# Designing a nanobody against a GreA/GreB C-terminal domain

A leucine on one of the target's strands lies in the midst of the binding site, with a glutamate close by on one side and a group of nonpolar side chains on the other. The target is a transcription elongation factor GreA/GreB C-terminal domain-containing protein from an unclassified Chloroflexota bacterium, possibly just one domain of it.

Target sequence: MRINTARAELGSRVILRDLSSNEELQCTLVSPNEVDPVKGKISVVSPIGKALLDRSSGEVVEVVVPVGTMRYRIEAIEH

Starting nanobody: EVQLVESGGGLVQAGGSLRLSCVASGIDISNSRLAWYRQPPGNERDWVATIDGDSTDYADSVKGRFTVSRDNAKNTLYLQMNSLEPEDTATYYCWDKDAFIWGQGTLVTVSS

This is the structural model for those sequences.
Amino acid sequence: MRINTARAELGSRVILRDLSSNEELQCTLVSPNEVDPVKGKISVVSPIGKALLDRSSGEVVEVVVPVGTMRYRIEAIEH
Amino acid sequence: EVQLVESGGGLVQAGGSLRLSCVASGIDISNSRLAWYRQPPGNERDWVATIDGDSTDYADSVKGRFTVSRDNAKNTLYLQMNSLEPEDTATYYCWDKDAFIWGQGTLVTVSS
């Protein structure tokens, strides 16, 4: 059985490290009609969702937000 | 509509104080991990402070001068900035880390 190397997809729970503060964050990628910000359910079409989609652990993604470009490293992806 | 709106910025002399507010609407931030970031003119953005429950953490450059707090009844995050220095000049942004929602920023200018 091949161990599936996780790529972020719809339904993935993604553990991130904010490279500016070195803090861990988490979110779950969902469809737009399932968004729940309080529970960390983030749309796959949002800026952060688009940046994470189809990425693997160890990758650094950049997200443009009002404060500028945020850099996150993907620490883990859970399905 | 879900929003975070910062206010309280302005022009202040070195050594002065300001209190920034970040008011949330459309989302309850009572149990969120919240942060302040700042963007100095022409420089990379800096993390300033985080509040998570009763736990607070600060960048070394602001420790002892800045205090982050929240008032859950007003759904508001605060940043009390004391002993301001010209190097604190920046646009300050609040962030709900769990919801991945950012405010639009409030400008603080510290003159010497």

All structures and binding effects here are predicted by computation, not measured at the bench. Numbering runs sequentially along each chain and follows no antibody scheme. Each variant is built on, and compared with, the best design so far, called the working design.

## 1. Lysine 97 to histidine

Changing lysine 97, in the nanobody's CDR3, to histidine is expected to hurt binding. The lysine lies against the target's Leu25 and forms a salt bridge with its Glu23. The variant cannot be placed reliably on the target, but a shorter, mostly neutral histidine is probably a poor partner for the glutamate.

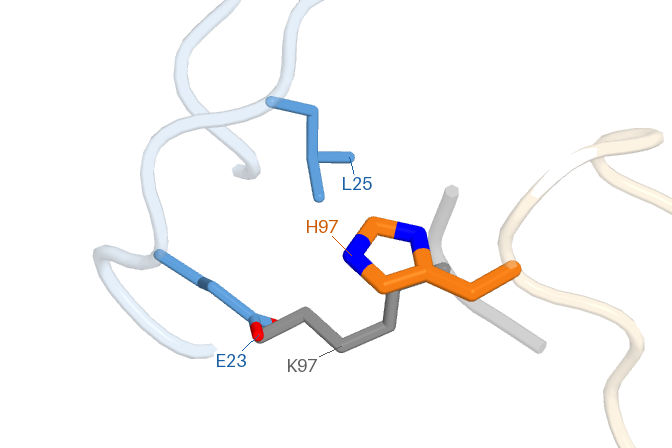
Lysine 97 (gray) to histidine (orange), with the target's Glu23 and Leu25 in blue. In every panel, a dashed line is a polar contact in that particular model; only those that persist from model to model count as bonds in the text.

## 2. Phenylalanine 100 to tyrosine

Tyrosine in place of phenylalanine 100, also in CDR3, is expected to hurt. The phenylalanine occupies a nonpolar pocket formed by the target's Leu16, Leu25, Cys27, Ile42 and Ile48. No dependable arrangement emerges for tyrosine, whose hydroxyl may be costly to bury there.

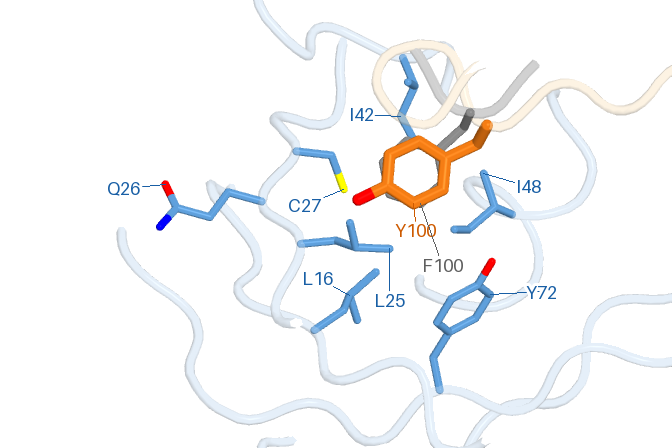
Phenylalanine 100 to tyrosine, with target residues including Leu16, Leu25, Cys27, Ile42 and Ile48.

## 3. Lysine 97 to asparagine

Substituting asparagine for lysine 97 should hurt as well. The modelled complex is again uncertain. Asparagine has neither the charge to pair with the target's Glu23 nor the long hydrocarbon stem to cover Leu25, so a common cause with histidine is plausible.

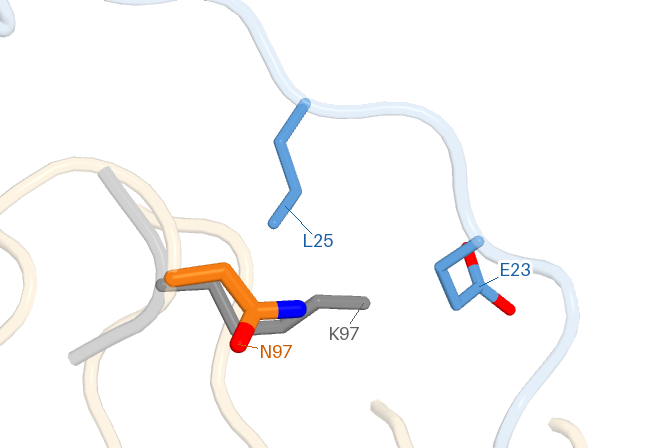
Lysine 97 to asparagine, beside the target's Glu23 and Leu25.

## 4. Phenylalanine 100 to leucine

With phenylalanine 100 changed to leucine, predicted binding is about the same. Leucine keeps the nonpolar character that the pocket seems to suit, though its own contacts cannot be established. With no advantage shown, phenylalanine stays.

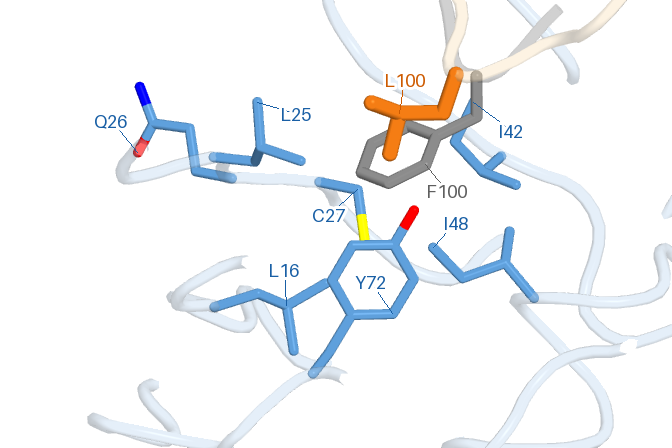
Phenylalanine 100 to leucine, with the target pocket around Leu25, Cys27 and Ile48.

## 5. Arginine 33 to alanine, phenylalanine 100 to tryptophan, isoleucine 101 to aspartate

Together, arginine 33 to alanine, phenylalanine 100 to tryptophan and isoleucine 101 to aspartate are expected to hurt. Arg33, in CDR1, hydrogen-bonds to the backbone of the target's Glu24 and touches Leu25, and alanine has no group to make that bond. The binder's Ile101 only grazes the target's Pro37. Without a trustworthy structure or separate substitutions, the blame cannot be divided.

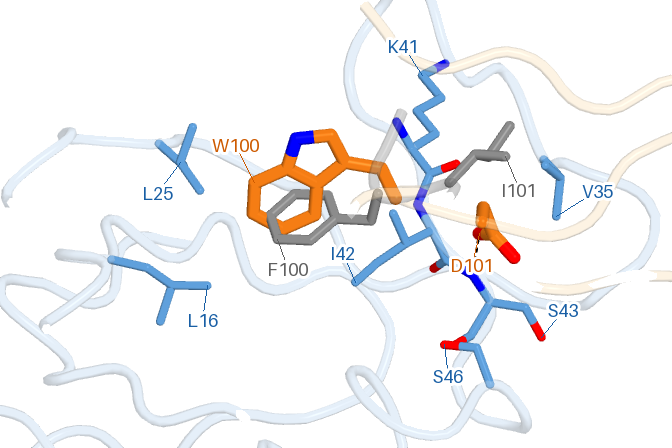
Phenylalanine 100 to tryptophan and isoleucine 101 to aspartate, with target residues including Leu16, Leu25, Lys41 and Ile42.

## 6. Aspartate 57 to asparagine, tryptophan 95 to phenylalanine, aspartate 98 to lysine

The combination of aspartate 57 to asparagine, tryptophan 95 to phenylalanine and aspartate 98 to lysine is expected to help greatly. In CDR2, Asp57 holds a negative charge near the target's Glu23, whereas asparagine offers it a hydrogen bond. In CDR3, Phe95 keeps the tryptophan's contact with the target's Leu25 but gives up Met70 and Tyr72. Lys98 replaces a residue that hardly meets the target, bonding to the backbone of its Val38 and resting against its Lys39.

Relief of charge repulsion is an attractive explanation, but no substitution is isolated. All three enter the working design.

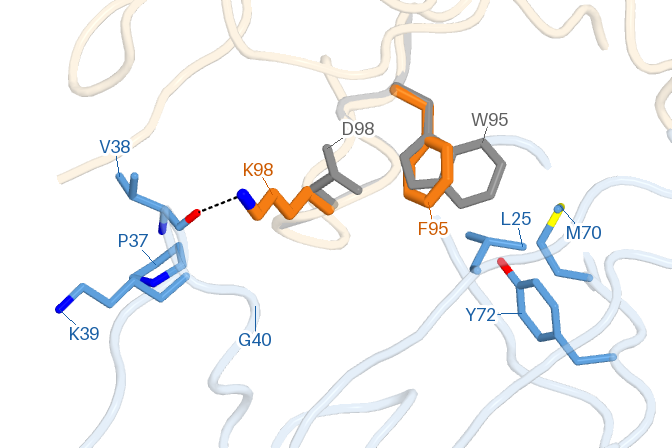
Tryptophan 95 to phenylalanine and aspartate 98 to lysine, with the target's Leu25, Val38, Lys39, Met70 and Tyr72.

## 7. Threonine 50 to valine, phenylalanine 95 to tryptophan, alanine 99 to glycine

This variant takes threonine 50 to valine, phenylalanine 95 back to tryptophan and alanine 99 to glycine, and is expected to hurt. Valine lacks the hydroxyl with which Thr50, in CDR2, bonds to the target's Glu23. Trp95 meets the target's Met70 instead of Leu25, and Gly99 retains little of the alanine's contact with Pro37.

Elsewhere, the binder's Arg33 trades the Glu24 backbone for a salt bridge with Glu23, and its framework Tyr37 loses the target's Asp18 and Met70. The interface seems to shift as a whole, and its new contacts apparently do not compensate.

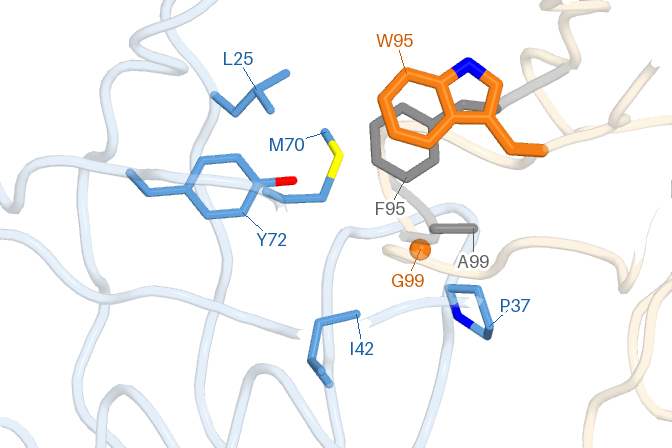
Phenylalanine 95 to tryptophan and alanine 99 to glycine, near the target's Leu25, Pro37 and Met70.

## 8. Arginine 33 to lysine, alanine 99 to valine, phenylalanine 100 to alanine

Changing arginine 33 to lysine, alanine 99 to valine and phenylalanine 100 to alanine is expected to hurt badly. The model settles on no clear binding position. Alanine at 100 would leave the pocket largely empty, but lysine may also miss the target's Glu24 backbone, and valine may crowd its Pro37.

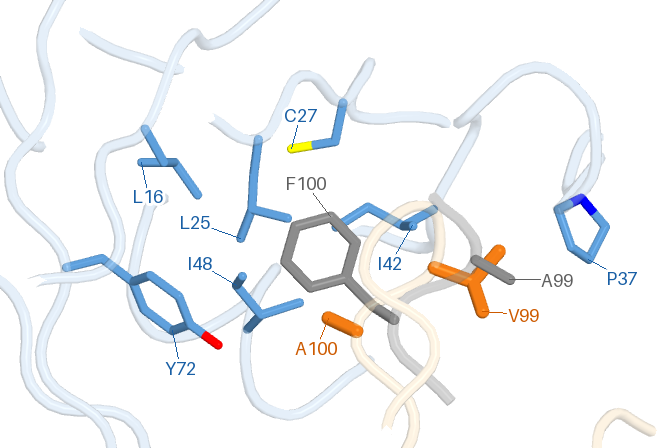
Phenylalanine 100 to alanine and alanine 99 to valine, with target residues including Leu25, Pro37, Ile42 and Ile48.

## 9. Phenylalanine 95 to leucine, alanine 99 to glycine, isoleucine 101 to leucine

Phenylalanine 95 to leucine, alanine 99 to glycine and isoleucine 101 to leucine should together hurt a great deal. Leu95 no longer holds the target's Leu25, and Gly99 merely brushes Pro37, which the binder's Leu101 now touches. The binder's Asn57 loses its bond to Glu23, while Arg33 and Lys97 gain salt bridges to the target's Glu23 and Asp18, respectively. Extra charge pairs, it appears, need not make up for looser CDR3 packing.

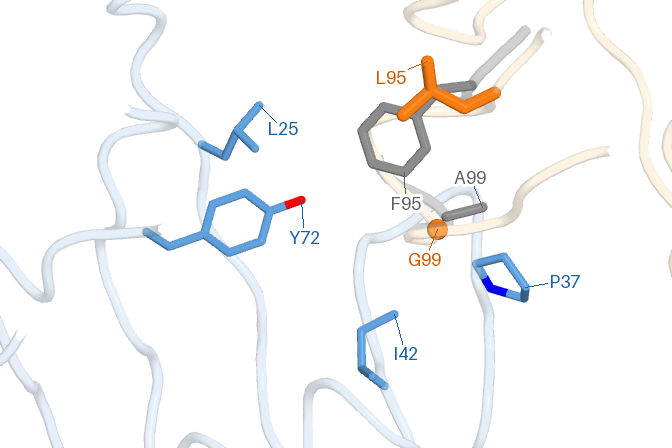
Alanine 99 to glycine and phenylalanine 95 to leucine, with the target's Leu25, Pro37, Ile42 and Tyr72.

## 10. Phenylalanine 100 to tryptophan

On its own, phenylalanine 100 to tryptophan is expected to help. The larger ring keeps all the pocket contacts, extends to the target's Tyr72 and hydrogen-bonds to the backbone of Gln26. Unlike tyrosine's hydroxyl, the indole NH may be well placed to find a partner.

Trp100 joins the working design. Its poor showing in variant 5 probably reflects the accompanying substitutions or the earlier background.

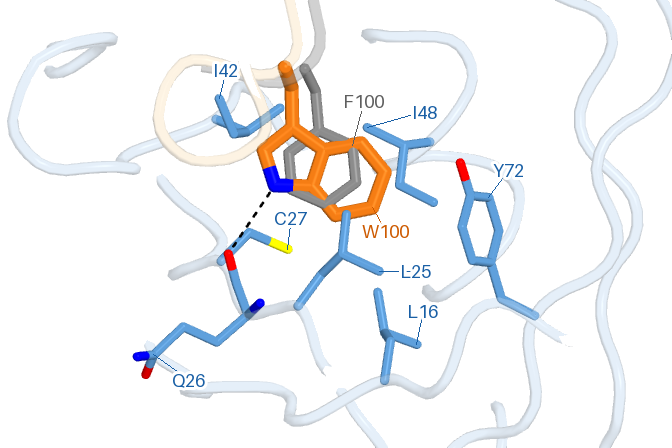
Phenylalanine 100 to tryptophan, with the target's Leu16, Leu25, Gln26, Cys27, Ile42, Ile48 and Tyr72.

## 11. Phenylalanine 95 to tyrosine

Tyrosine in place of phenylalanine 95 is expected to hurt severely. The ring still rests on the target's Leu25, while at Glu23 the binder's Asn57 loses its hydrogen bond and Arg33 gains a salt bridge. These small changes do not explain so large an effect, although the hydroxyl, which finds no target partner, may be unwelcome.

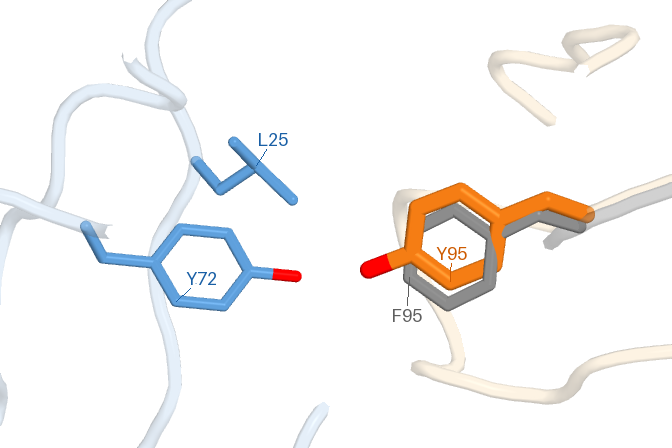
Phenylalanine 95 to tyrosine, beside the target's Leu25 and Tyr72.

## 12. Tryptophan 100 to leucine

Replacing tryptophan 100 with leucine should hurt heavily. Leucine still touches the target's Leu25, Cys27 and Ile48, but loses Leu16, Ile42, Tyr72 and the Gln26 backbone bond. Farther away, the binder's Arg33, Tyr37 and Trp47 each lose a contact.

Leucine roughly matches phenylalanine in variant 4, but here it faces tryptophan in an improved design. A neutral result holds only for the comparison that produces it.

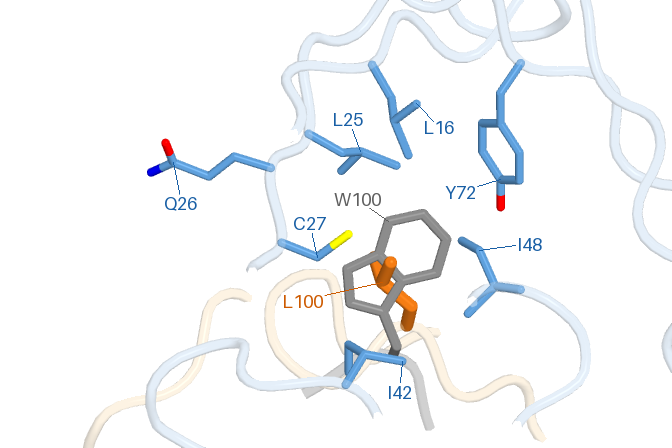
Tryptophan 100 to leucine, with target residues including Leu16, Leu25, Gln26, Ile42 and Tyr72.

## 13. Threonine 50 to serine

Threonine 50 to serine is expected to help. Serine keeps the hydrogen bond to the target's Glu23 while giving up the threonine's packing against it. The binder's Asn57 loses its own bond to that glutamate, and its Asp52 now lies near the like charge. The contacts therefore do not account for the gain, though a smaller side chain may position its hydroxyl more freely. Ser50 is carried forward.

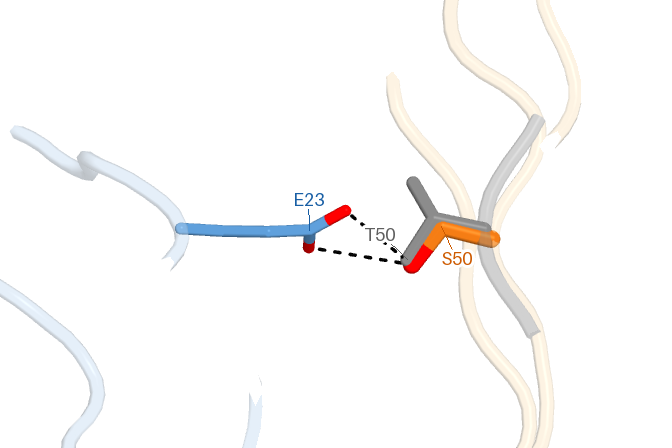
Threonine 50 to serine, beside the target's Glu23.

## 14. Tryptophan 100 to isoleucine

With isoleucine in place of tryptophan 100, the substitution is expected to hurt sharply. No reliable complex is obtained. Like leucine, isoleucine is nonpolar but probably too small to span the pocket, and its side chain cannot bond to the target's Gln26.

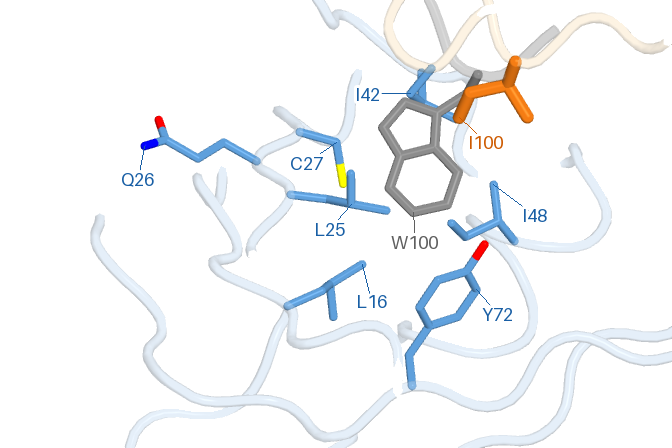
Tryptophan 100 to isoleucine, with the target pocket including Leu16, Leu25, Cys27 and Ile48.

## 15. Arginine 33 to leucine

Arginine 33 to leucine is expected to hurt greatly. The hydrogen bond to the target's Glu24 backbone disappears, and leucine finds no lasting contact. The binder's Asp52 is no longer near Glu23, but that does not rescue the variant. Arginine's reach and hydrogen-bond donors, and perhaps its charge, seem important along this acidic strand.

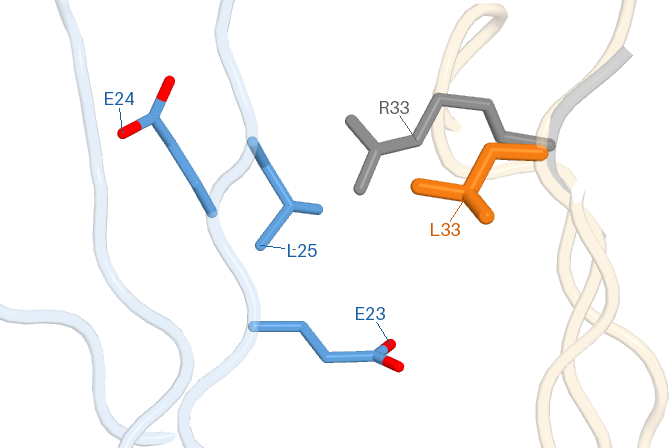
Arginine 33 to leucine, with the target's Glu23, Glu24 and Leu25.

## 16. Phenylalanine 95 to histidine, lysine 97 to histidine, alanine 99 to threonine

Changing phenylalanine 95 and lysine 97 to histidine, with alanine 99 to threonine, should hurt considerably. His95 loses the target's Leu25, His97 turns the Glu23 salt bridge into a hydrogen bond, and Thr99 stays on Pro37. The binder's Ile27 also loses the target's Val38, and its Tyr93 loses a backbone bond to Pro66. The result agrees with variant 1, but cannot be assigned to one position.

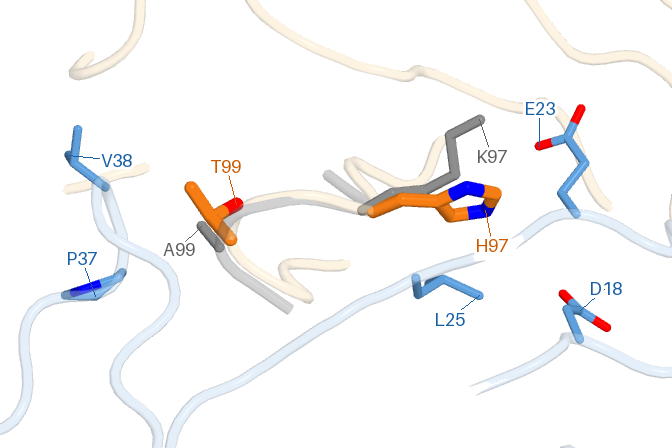
Lysine 97 to histidine and alanine 99 to threonine, with target residues including Glu23, Leu25 and Pro37.

## What the target wants

The best design is variant 13, predicted to bind far better than the start, with a confidently modelled interface. It carries the new Ser50, Asn57, Phe95, Lys98 and Trp100.

Final nanobody: EVQLVESGGGLVQAGGSLRLSCVASGIDISNSRLAWYRQPPGNERDWVASIDGDSTNYADSVKGRFTVSRDNAKNTLYLQMNSLEPEDTATYYCFDKKAWIWGQGTLVTVSS

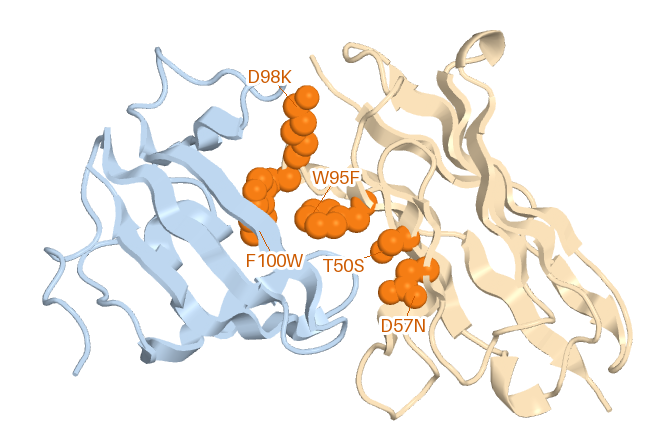
The final complex, with the target in pale blue, the binder in pale orange and side chains that differ from the start as orange spheres.

The predictions favor tryptophan at binder position 100, filling the pocket around the target's Leu25 and bonding to the Gln26 backbone. Beside it they favor phenylalanine at 95, and alanine at 99 on the target's Pro37, though the latter is only varied in combinations. Along the target's acidic strand they favor Arg33 for the Glu24 backbone, and Lys97 and the small hydroxyl of Ser50 for Glu23. Asn57 and Lys98 arrive with the large gain, but neither keeps a steady target contact in the final model.

The binder's framework residues Tyr37, Arg45, Trp47, Tyr93 and Trp102 complete the interface, largely around the target's Val67 and Met70, and remain untested. The predictions argue against aliphatic replacements for Trp100, tyrosine at 95 or 100, and uncharged replacements for Arg33 or Lys97.